# Side-chain changes in a minibinder against a DUF4258 domain-containing protein

Target sequence: MSGVIAAVTVRAAQRAKDLGAEKDLEALRQELEQAPRLGVRLGPPRHDGTEVRKTRIEPRDGVPGLAVAYAHTPSPPPPTVAIVAVTPD

Starting binder, 92 residues: QNVPNFVYVEFSDGDVILFSDNEILAALKEKKKKGKLSKKEIKFVEKYLKENKDLSDYSLEEKKIFLSALIKLFPNDFGKLSEKQQEEFLSQ

The two are predicted to dock like this:
Amino acid sequence: MSGVIAAVTVRAAQRAKDLGAEKDLEALRQELEQAPRLGVRLGPPRHDGTEVRKTRIEPRDGVPGLAVAYAHTPSPPPPTVAIVAVTPD
Amino acid sequence: QNVPNFVYVEFSDGDVILFSDNEILAALKEKKKKGKLSKKEIKFVEKYLKENKDLSDYSLEEKKIFLSALIKLFPNDFGKLSEKQQEEFLSQ
């Protein structure tokens, strides 16, 4: 239904790999395809309508909790999500 | 699959900066024509765009050069940073 294309930047993917959180980040990517506004919006939308949003991956055994920033661009179709940063918190 | 990288900085006061590598490249091409950037600034921005490293992986000196370049590339965004925000950028 949504048609949202969610992707991960090269830097964010490498960071998740270094943190042992690749599977957790992939699960979040899929979740964002269904709910691109899941995260809290940071500031107003950019001139082109892109929303900067932040969410969290909860800590689990061997993996710290992670703050995740992403850009949600709702227009033009197809809507996109780009995960841009992964940071231990 | 993978998408172009972004410069992303979240400041302690809640301000956020987000620029795609494509936006940075376009600004670099424009400001190079106008002679507004030093050779060091141009070289570092090109290095940053080529490498897939987080901002935290660069030295303090490199981050100072990058910040100086970003202020020239995006004066309405980076030129408005407070001294505290500039320190936070450098402490990434």

The site on this DUF4258 domain-containing protein includes a hydrophobic sheet surface formed by V52, A69, A82, V84 and A85, bordered by L42, R46 and K54. The target segment from A7 to R11 and the nearby R15 complete it. The binder meets the site mainly with two strands, its N-terminal loop and the loop after helix 2. All structures and binding outcomes described here are computed, with none measured experimentally.

## 1. Y8→F + Y48→F

The candidate carrying Y8→F + Y48→F is a better predicted binder than the starting design. Each change removes a hydroxyl and keeps the ring. On binder strand 1, F8 retains the tyrosine's contacts with target A69, V84 and A85 and adds L42 and V52. In helix 2, F48 still rests against target R11 but loses the hydrogen bond to it. The less polar F8 plausibly suits the hydrophobic sheet, although neither change is tested alone. This candidate becomes the working design.

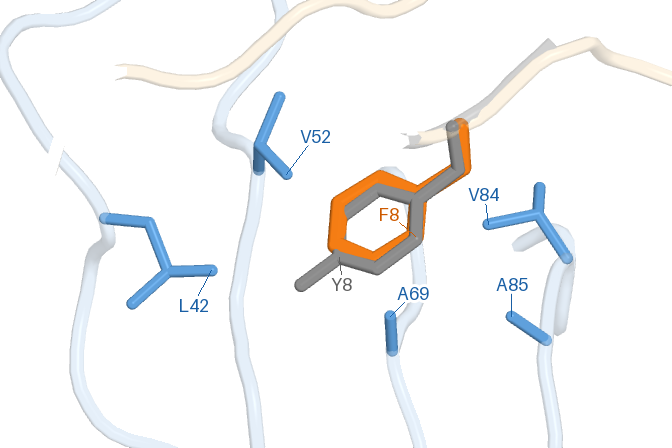
Y8→F with target L42, V52, A69, V84 and A85, showing the old side chain in gray, the new one in orange and target residues in blue. The close-ups each come from a single predicted structure, whose polar contacts are dashed; the text counts only contacts that most of the models share.

## 2. L18→R + E51→R

With L18→R + E51→R, predicted binding is greatly reduced. In the working design, L18 on strand 2 lies against target V52 and V84, and its backbone hydrogen-bonds to R46. Binder loop residue E51 has no stable contact. The candidate cannot be placed reliably on the target, so its contacts are unknown, but a charge facing the two valines is a likely cost. Neither change is kept.

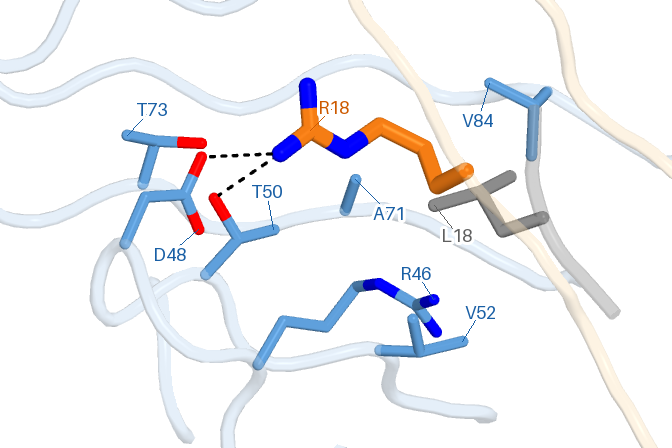
L18→R with target residues including R46, V52 and V84.

## 3. F8→L + L18→W

The pair F8→L + L18→W scores below the working design. Binder L8 reaches only target V52, giving up L42, A69, V84 and A85. Binder W18 keeps the backbone bond to target R46 and lies against R46, T50 and V52, but leaves V84. Elsewhere, binder F6 gains target A71 and binder E23 pairs with target R46. These gains apparently do not offset the thinner coverage of the sheet, and F8 and L18 stay.

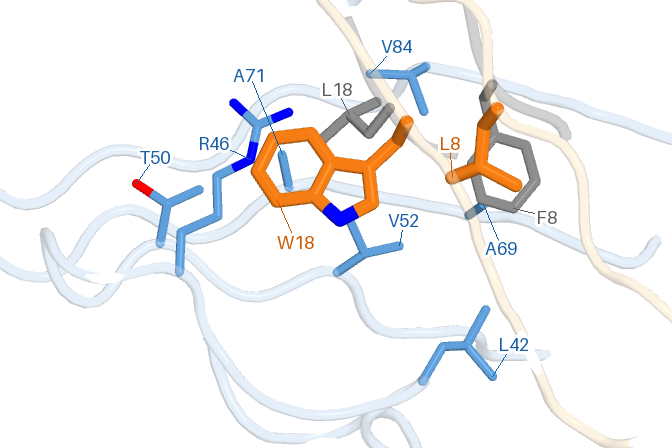
F8→L + L18→W with target L42, R46, T50, V52, A69, A71 and V84.

## 4. E10→Y + E51→D + N52→W

Combining E10→Y + E51→D + N52→W gives a much poorer predicted binder. On binder strand 1, E10 touches target L42 and forms a salt bridge with K54, which tyrosine cannot reproduce. In the binder loop, N52 touches target V10, while E51 has no steady partner. No dependable complex emerges, so the lost charge pair and the bulk of tryptophan are only possible causes. The working design stands.

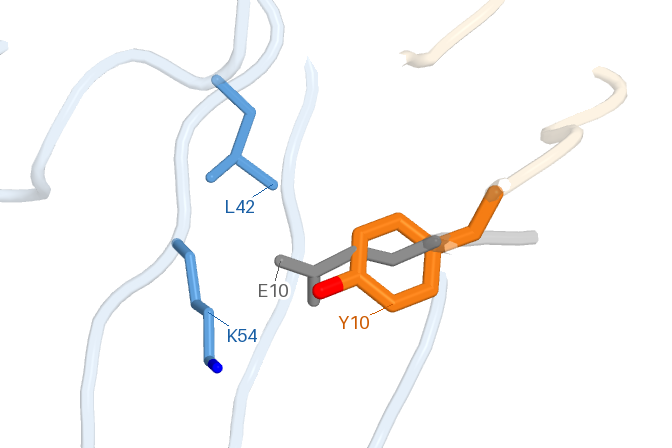
E10→Y beside target L42 and K54.

## 5. F48→Q + N52→L

F48→Q + N52→L is expected to reduce affinity sharply. Binder F48 rests on target R11, and binder N52 on target V10. Glutamine removes an aromatic surface of the kind arginine often lies against, and leucine replaces a polar residue well suited to loops. Either could matter, but the candidate's binding geometry is too uncertain to say. Both changes are dropped.

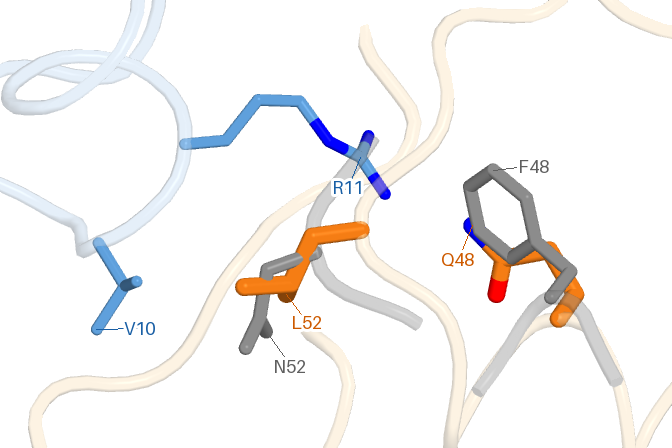
F48→Q + N52→L with target V10 and R11.

## 6. E10→R + L18→E + K53→S

The candidate with E10→R + L18→E + K53→S scores far below the working design. It has no reliable bound position, leaving the old contacts as the only guide. Binder R10 would put a positive charge by target K54, the former salt-bridge partner, and binder E18 would bring a carboxylate to target V52 and V84. Binder K53 bonds to target R11 through its backbone, which serine could in principle also do. None of the changes is retained.

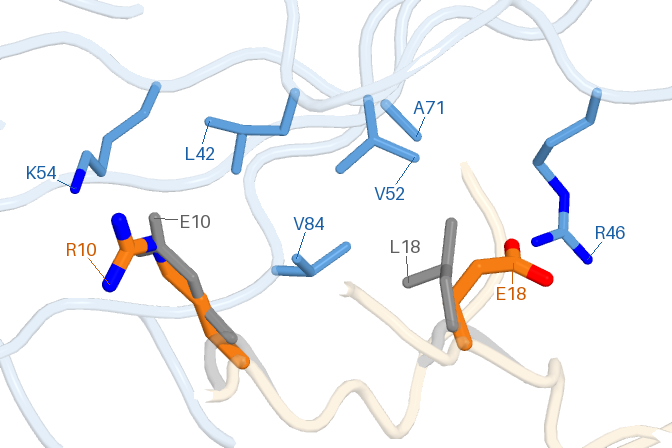
E10→R + L18→E laid onto the earlier design's pose, with target residues including L42, V52, K54 and V84.

## 7. F48→W + S91→K

Predicted binding is reduced by F48→W + S91→K. Binder W48 contacts target R11 as phenylalanine does, and position 91 in helix 5 has no lasting contact before or after. Target R11 exchanges a salt bridge with binder D21 for one with binder D54, which also packs against it. The larger ring may disturb the surroundings of this arginine, but the contacts do not clearly explain the decline. The candidate is set aside.

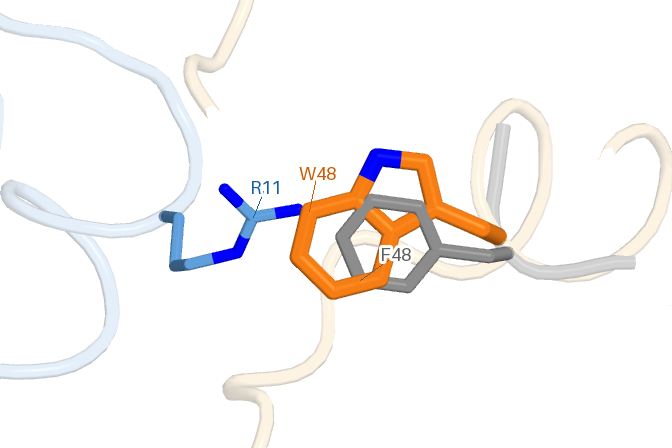
F48→W next to target R11.

## 8. V3→I + N52→D + E83→S

Predicted binding is improved by V3→I + N52→D + E83→S. In the binder's N-terminal loop, V3 touches target A7 and T9. The longer I3 also reaches target V8 and A82 and makes backbone-to-backbone hydrogen bonds with V8 and V10, much as a neighboring strand would. Binder D52 keeps the contact with target V10, and position 83 in helix 5 stays out of the interface.

Binder F6 also gains target A82, and binder D54 gains target R11. Closer packing around I3 is a reasonable explanation, though its effect is not isolated. All three changes enter the working design.

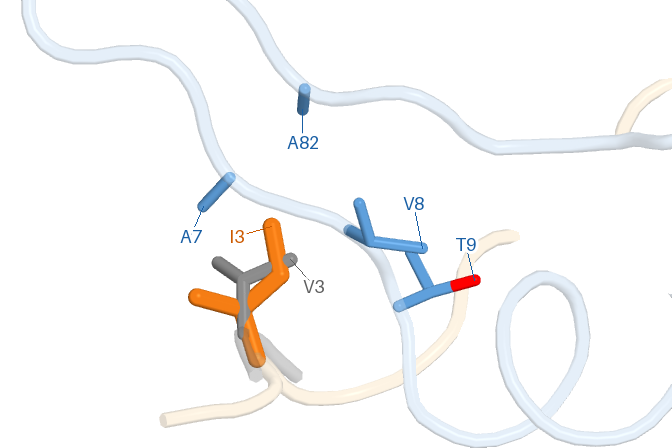
V3→I with target A7, V8, T9 and A82.

## 9. L73→I + E87→K

L73→I + E87→K leaves predicted binding essentially unchanged. Binder positions 73, in helix 3, and 87, in helix 5, make no consistent target contact with either the old or the new residues. A conservative swap and a charge reversal thus appear tolerated outside the interface. They are not carried forward.

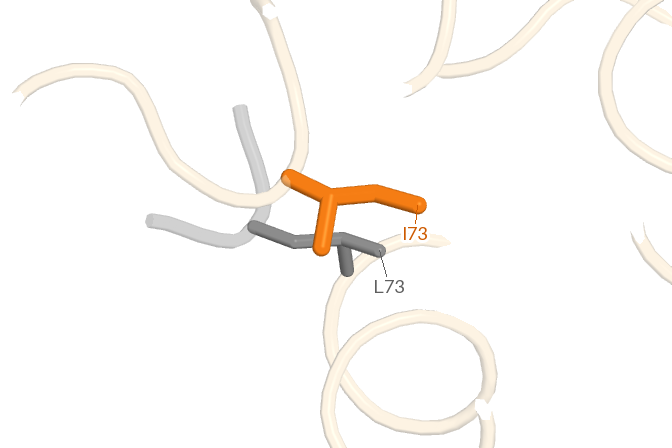
L73→I, with no target residue near enough to draw.

## 10. V7→L + A27→K

The candidate with V7→L + A27→K scores above the working design. Neither binder position, 7 on strand 1 or 27 in helix 1, holds a steady target contact before or after, so the contacts do not explain the gain. Position 7 lies between binder F6 and F8, and an indirect effect on their strand is conceivable. Both changes join the working design.

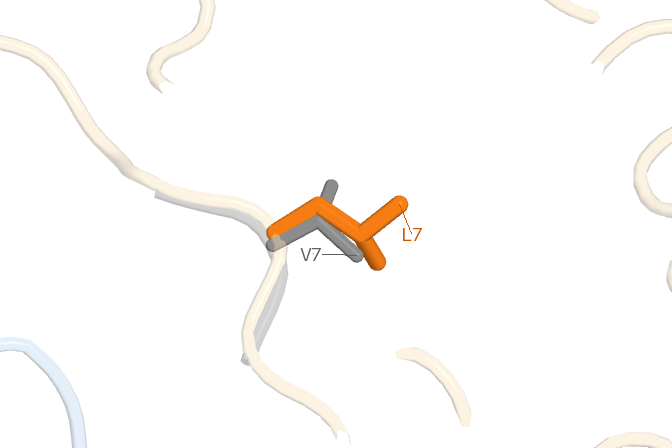
V7→L, with no target residue close enough to show.

## 11. V16→R + L18→D + E51→Q

A much poorer predicted binder results from V16→R + L18→D + E51→Q. On binder strand 2, V16 covers target L42 and V52, and L18 covers target V52 and V84. Binder E51 only grazes target R11. The candidate's placement is unresolved, but charging both strand residues would be expected to penalize their burial against this nonpolar surface. The working design is retained.

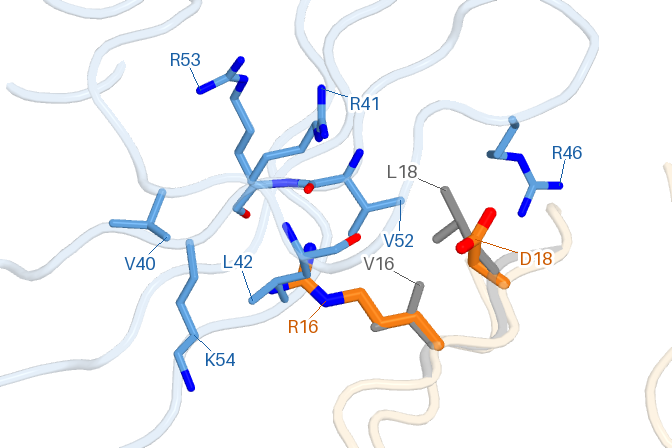
V16→R + L18→D laid onto the earlier design's pose, with target residues including L42, R46, V52 and K54.

## 12. P4→A + F6→N + F8→K

Together, P4→A + F6→N + F8→K are expected to reduce affinity greatly. Binder P4 just brushes target T9, whereas binder F6 sits on target T9, A82 and V84, and F8 spans the adjoining hydrophobic patch. No trustworthy bound arrangement is found. Replacing both rings with polar or charged side chains probably removes much of the central packing, and losing proline may loosen the loop. The changes are discarded.

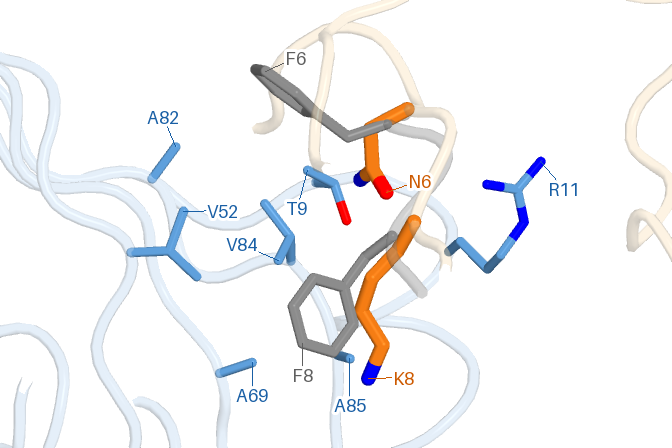
F6→N + F8→K with target T9, R11, V52, A69, A82, V84 and A85.

## 13. N5→D + F48→Q

N5→D + F48→Q scores far below the working design. Binder loop residue N5 lies against target R11 and hydrogen-bonds to the backbone of V10 and R11. D5 keeps the R11 contacts, adds a salt bridge there and bonds to target T9, but loses the V10 bond. Binder position 48 only skims R11 in either form. Elsewhere, binder F8 loses target L42 and binder E23 pairs with target R46.

Unlike asparagine, the aspartate side chain cannot donate a hydrogen bond, which may matter beside the target backbone. F48→Q, also present in candidate 5, could contribute as well. Neither is adopted.

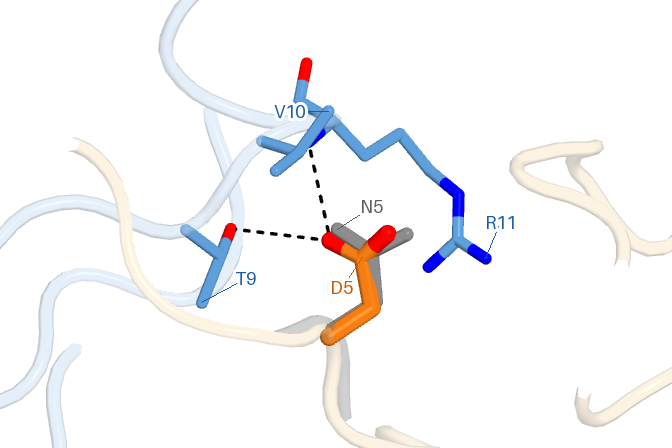
N5→D with target T9, V10 and R11.

## 14. I3→V + D54→Y

The I3→V + D54→Y candidate is a poorer predicted binder. Binder V3 keeps the backbone bonds to target V8 and V10, so these do not require isoleucine, but it loses packing against V8 and A82. Binder Y54 lies against target R11 and R15 and bonds to the V86 backbone, at the cost of the R15 salt bridge. Target R46 gains a salt bridge with binder E23 and loses its bond to the binder L18 backbone. Reduced packing at position 3, the missing R15 charge pair or both may be responsible. I3 and D54 stay.

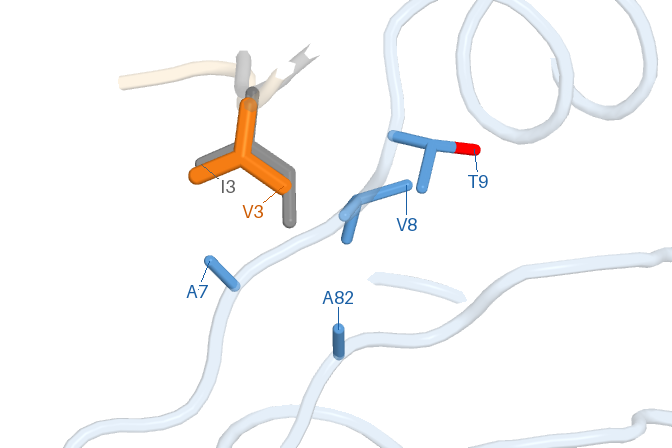
I3→V with target A7, V8, T9 and A82.

## 15. F8→I + V16→Y

F8→I + V16→Y is expected to reduce affinity. Binder I8 touches only target V84, and binder L18 loses its own contact with that residue. Binder Y16 keeps target L42 and V52, extends to G43 and R46 and bonds to the P44 backbone, while binder E10 gains packing against target L42 and K54. As in candidate 3, extra contacts at the rim seem unable to replace an aromatic ring at the center. The working design does not change.

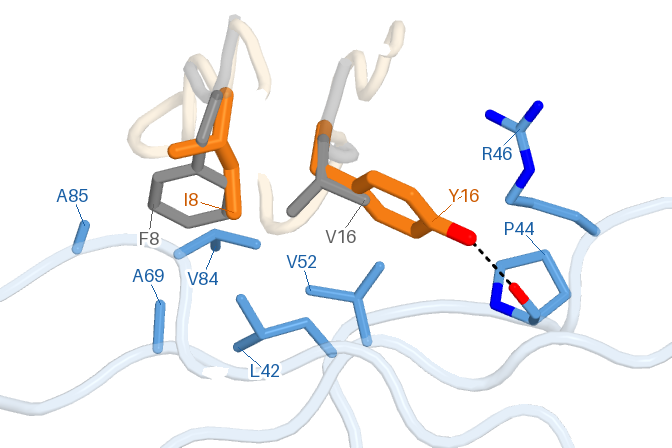
F8→I + V16→Y with target residues including L42, P44, R46, V52 and V84.

## 16. F6→L + K53→E

With F6→L + K53→E, predicted binding is strongly reduced. Both binder positions keep their backbone bonds to target R11, but L6 packs only against target V84, losing T9 and A82. Binder F8 also loses target L42, and binder L18 loses target V84, although binder E23 gains a salt bridge to target R46. The pattern suggests that the F6 ring helps seat both strands, but the charge reversal at position 53 may share the blame. Both changes are rejected.

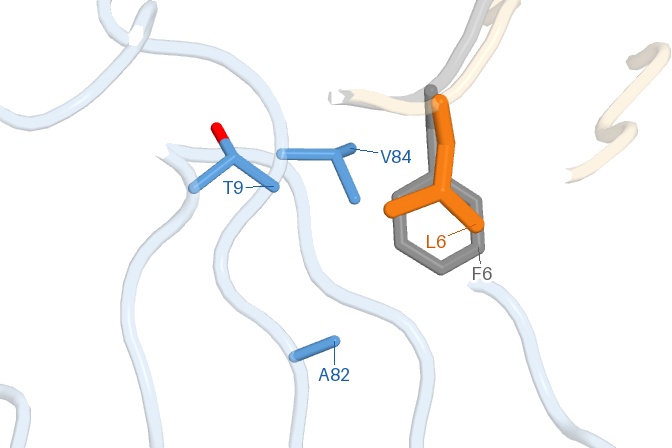
F6→L with target T9, A82 and V84.

## 17. N2→Y + N5→E

The candidate carrying N2→Y + N5→E is a much poorer predicted binder. Binder Y2 keeps target V10 and adds A13. Binder E5 preserves the asparagine's contacts and adds a hydrogen bond to target T9 and a salt bridge with R11. The losses fall elsewhere: binder I3 gives up its backbone bond to target V10, and binder F8 and D54 no longer pack against target L42 and R11, respectively. The larger side chains may gain local contacts by shifting the rest of the interface. Neither is kept.

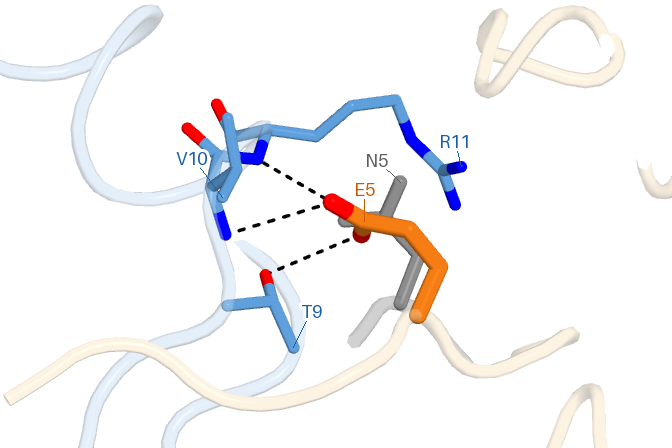
N5→E with target T9, V10 and R11.

## The resulting design and what the target favors

The best design is candidate 10, which carries V3→I + V7→L + Y8→F + A27→K + Y48→F + N52→D + E83→S. It is a far better predicted binder than the starting design, and its interface is modelled with confidence.

Final sequence: QNIPNFLFVEFSDGDVILFSDNEILAKLKEKKKKGKLSKKEIKFVEKFLKEDKDLSDYSLEEKKIFLSALIKLFPNDFGKLSSKQQEEFLSQ

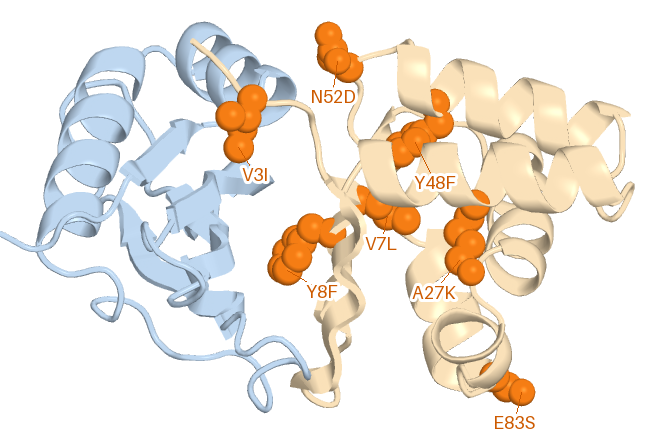
The final complex, with the target in pale blue, the binder in pale orange and side chains that differ from the start as orange spheres.

The predictions favor a hydrophobic center, with phenylalanine at binder positions 6 and 8 and aliphatic V16 and L18 covering the target surface around L42, V52, A82 and V84. Along target A7 to R11, they favor isoleucine at binder position 3, backbone pairing and a neutral asparagine at position 5. At the rim, binder E10 and D54 supply acidic partners for target K54 and R15, and the best candidates have phenylalanine at binder position 48, near target R11.

Because every candidate combines changes, these preferences for single positions remain inferences. The predictions argue against smaller or polar residues at binder positions 6 and 8, charges at 16 and 18, acids at 5, glutamine at 48 and loss of the rim acids. They favor preserving the central packing over adding peripheral contacts at its expense.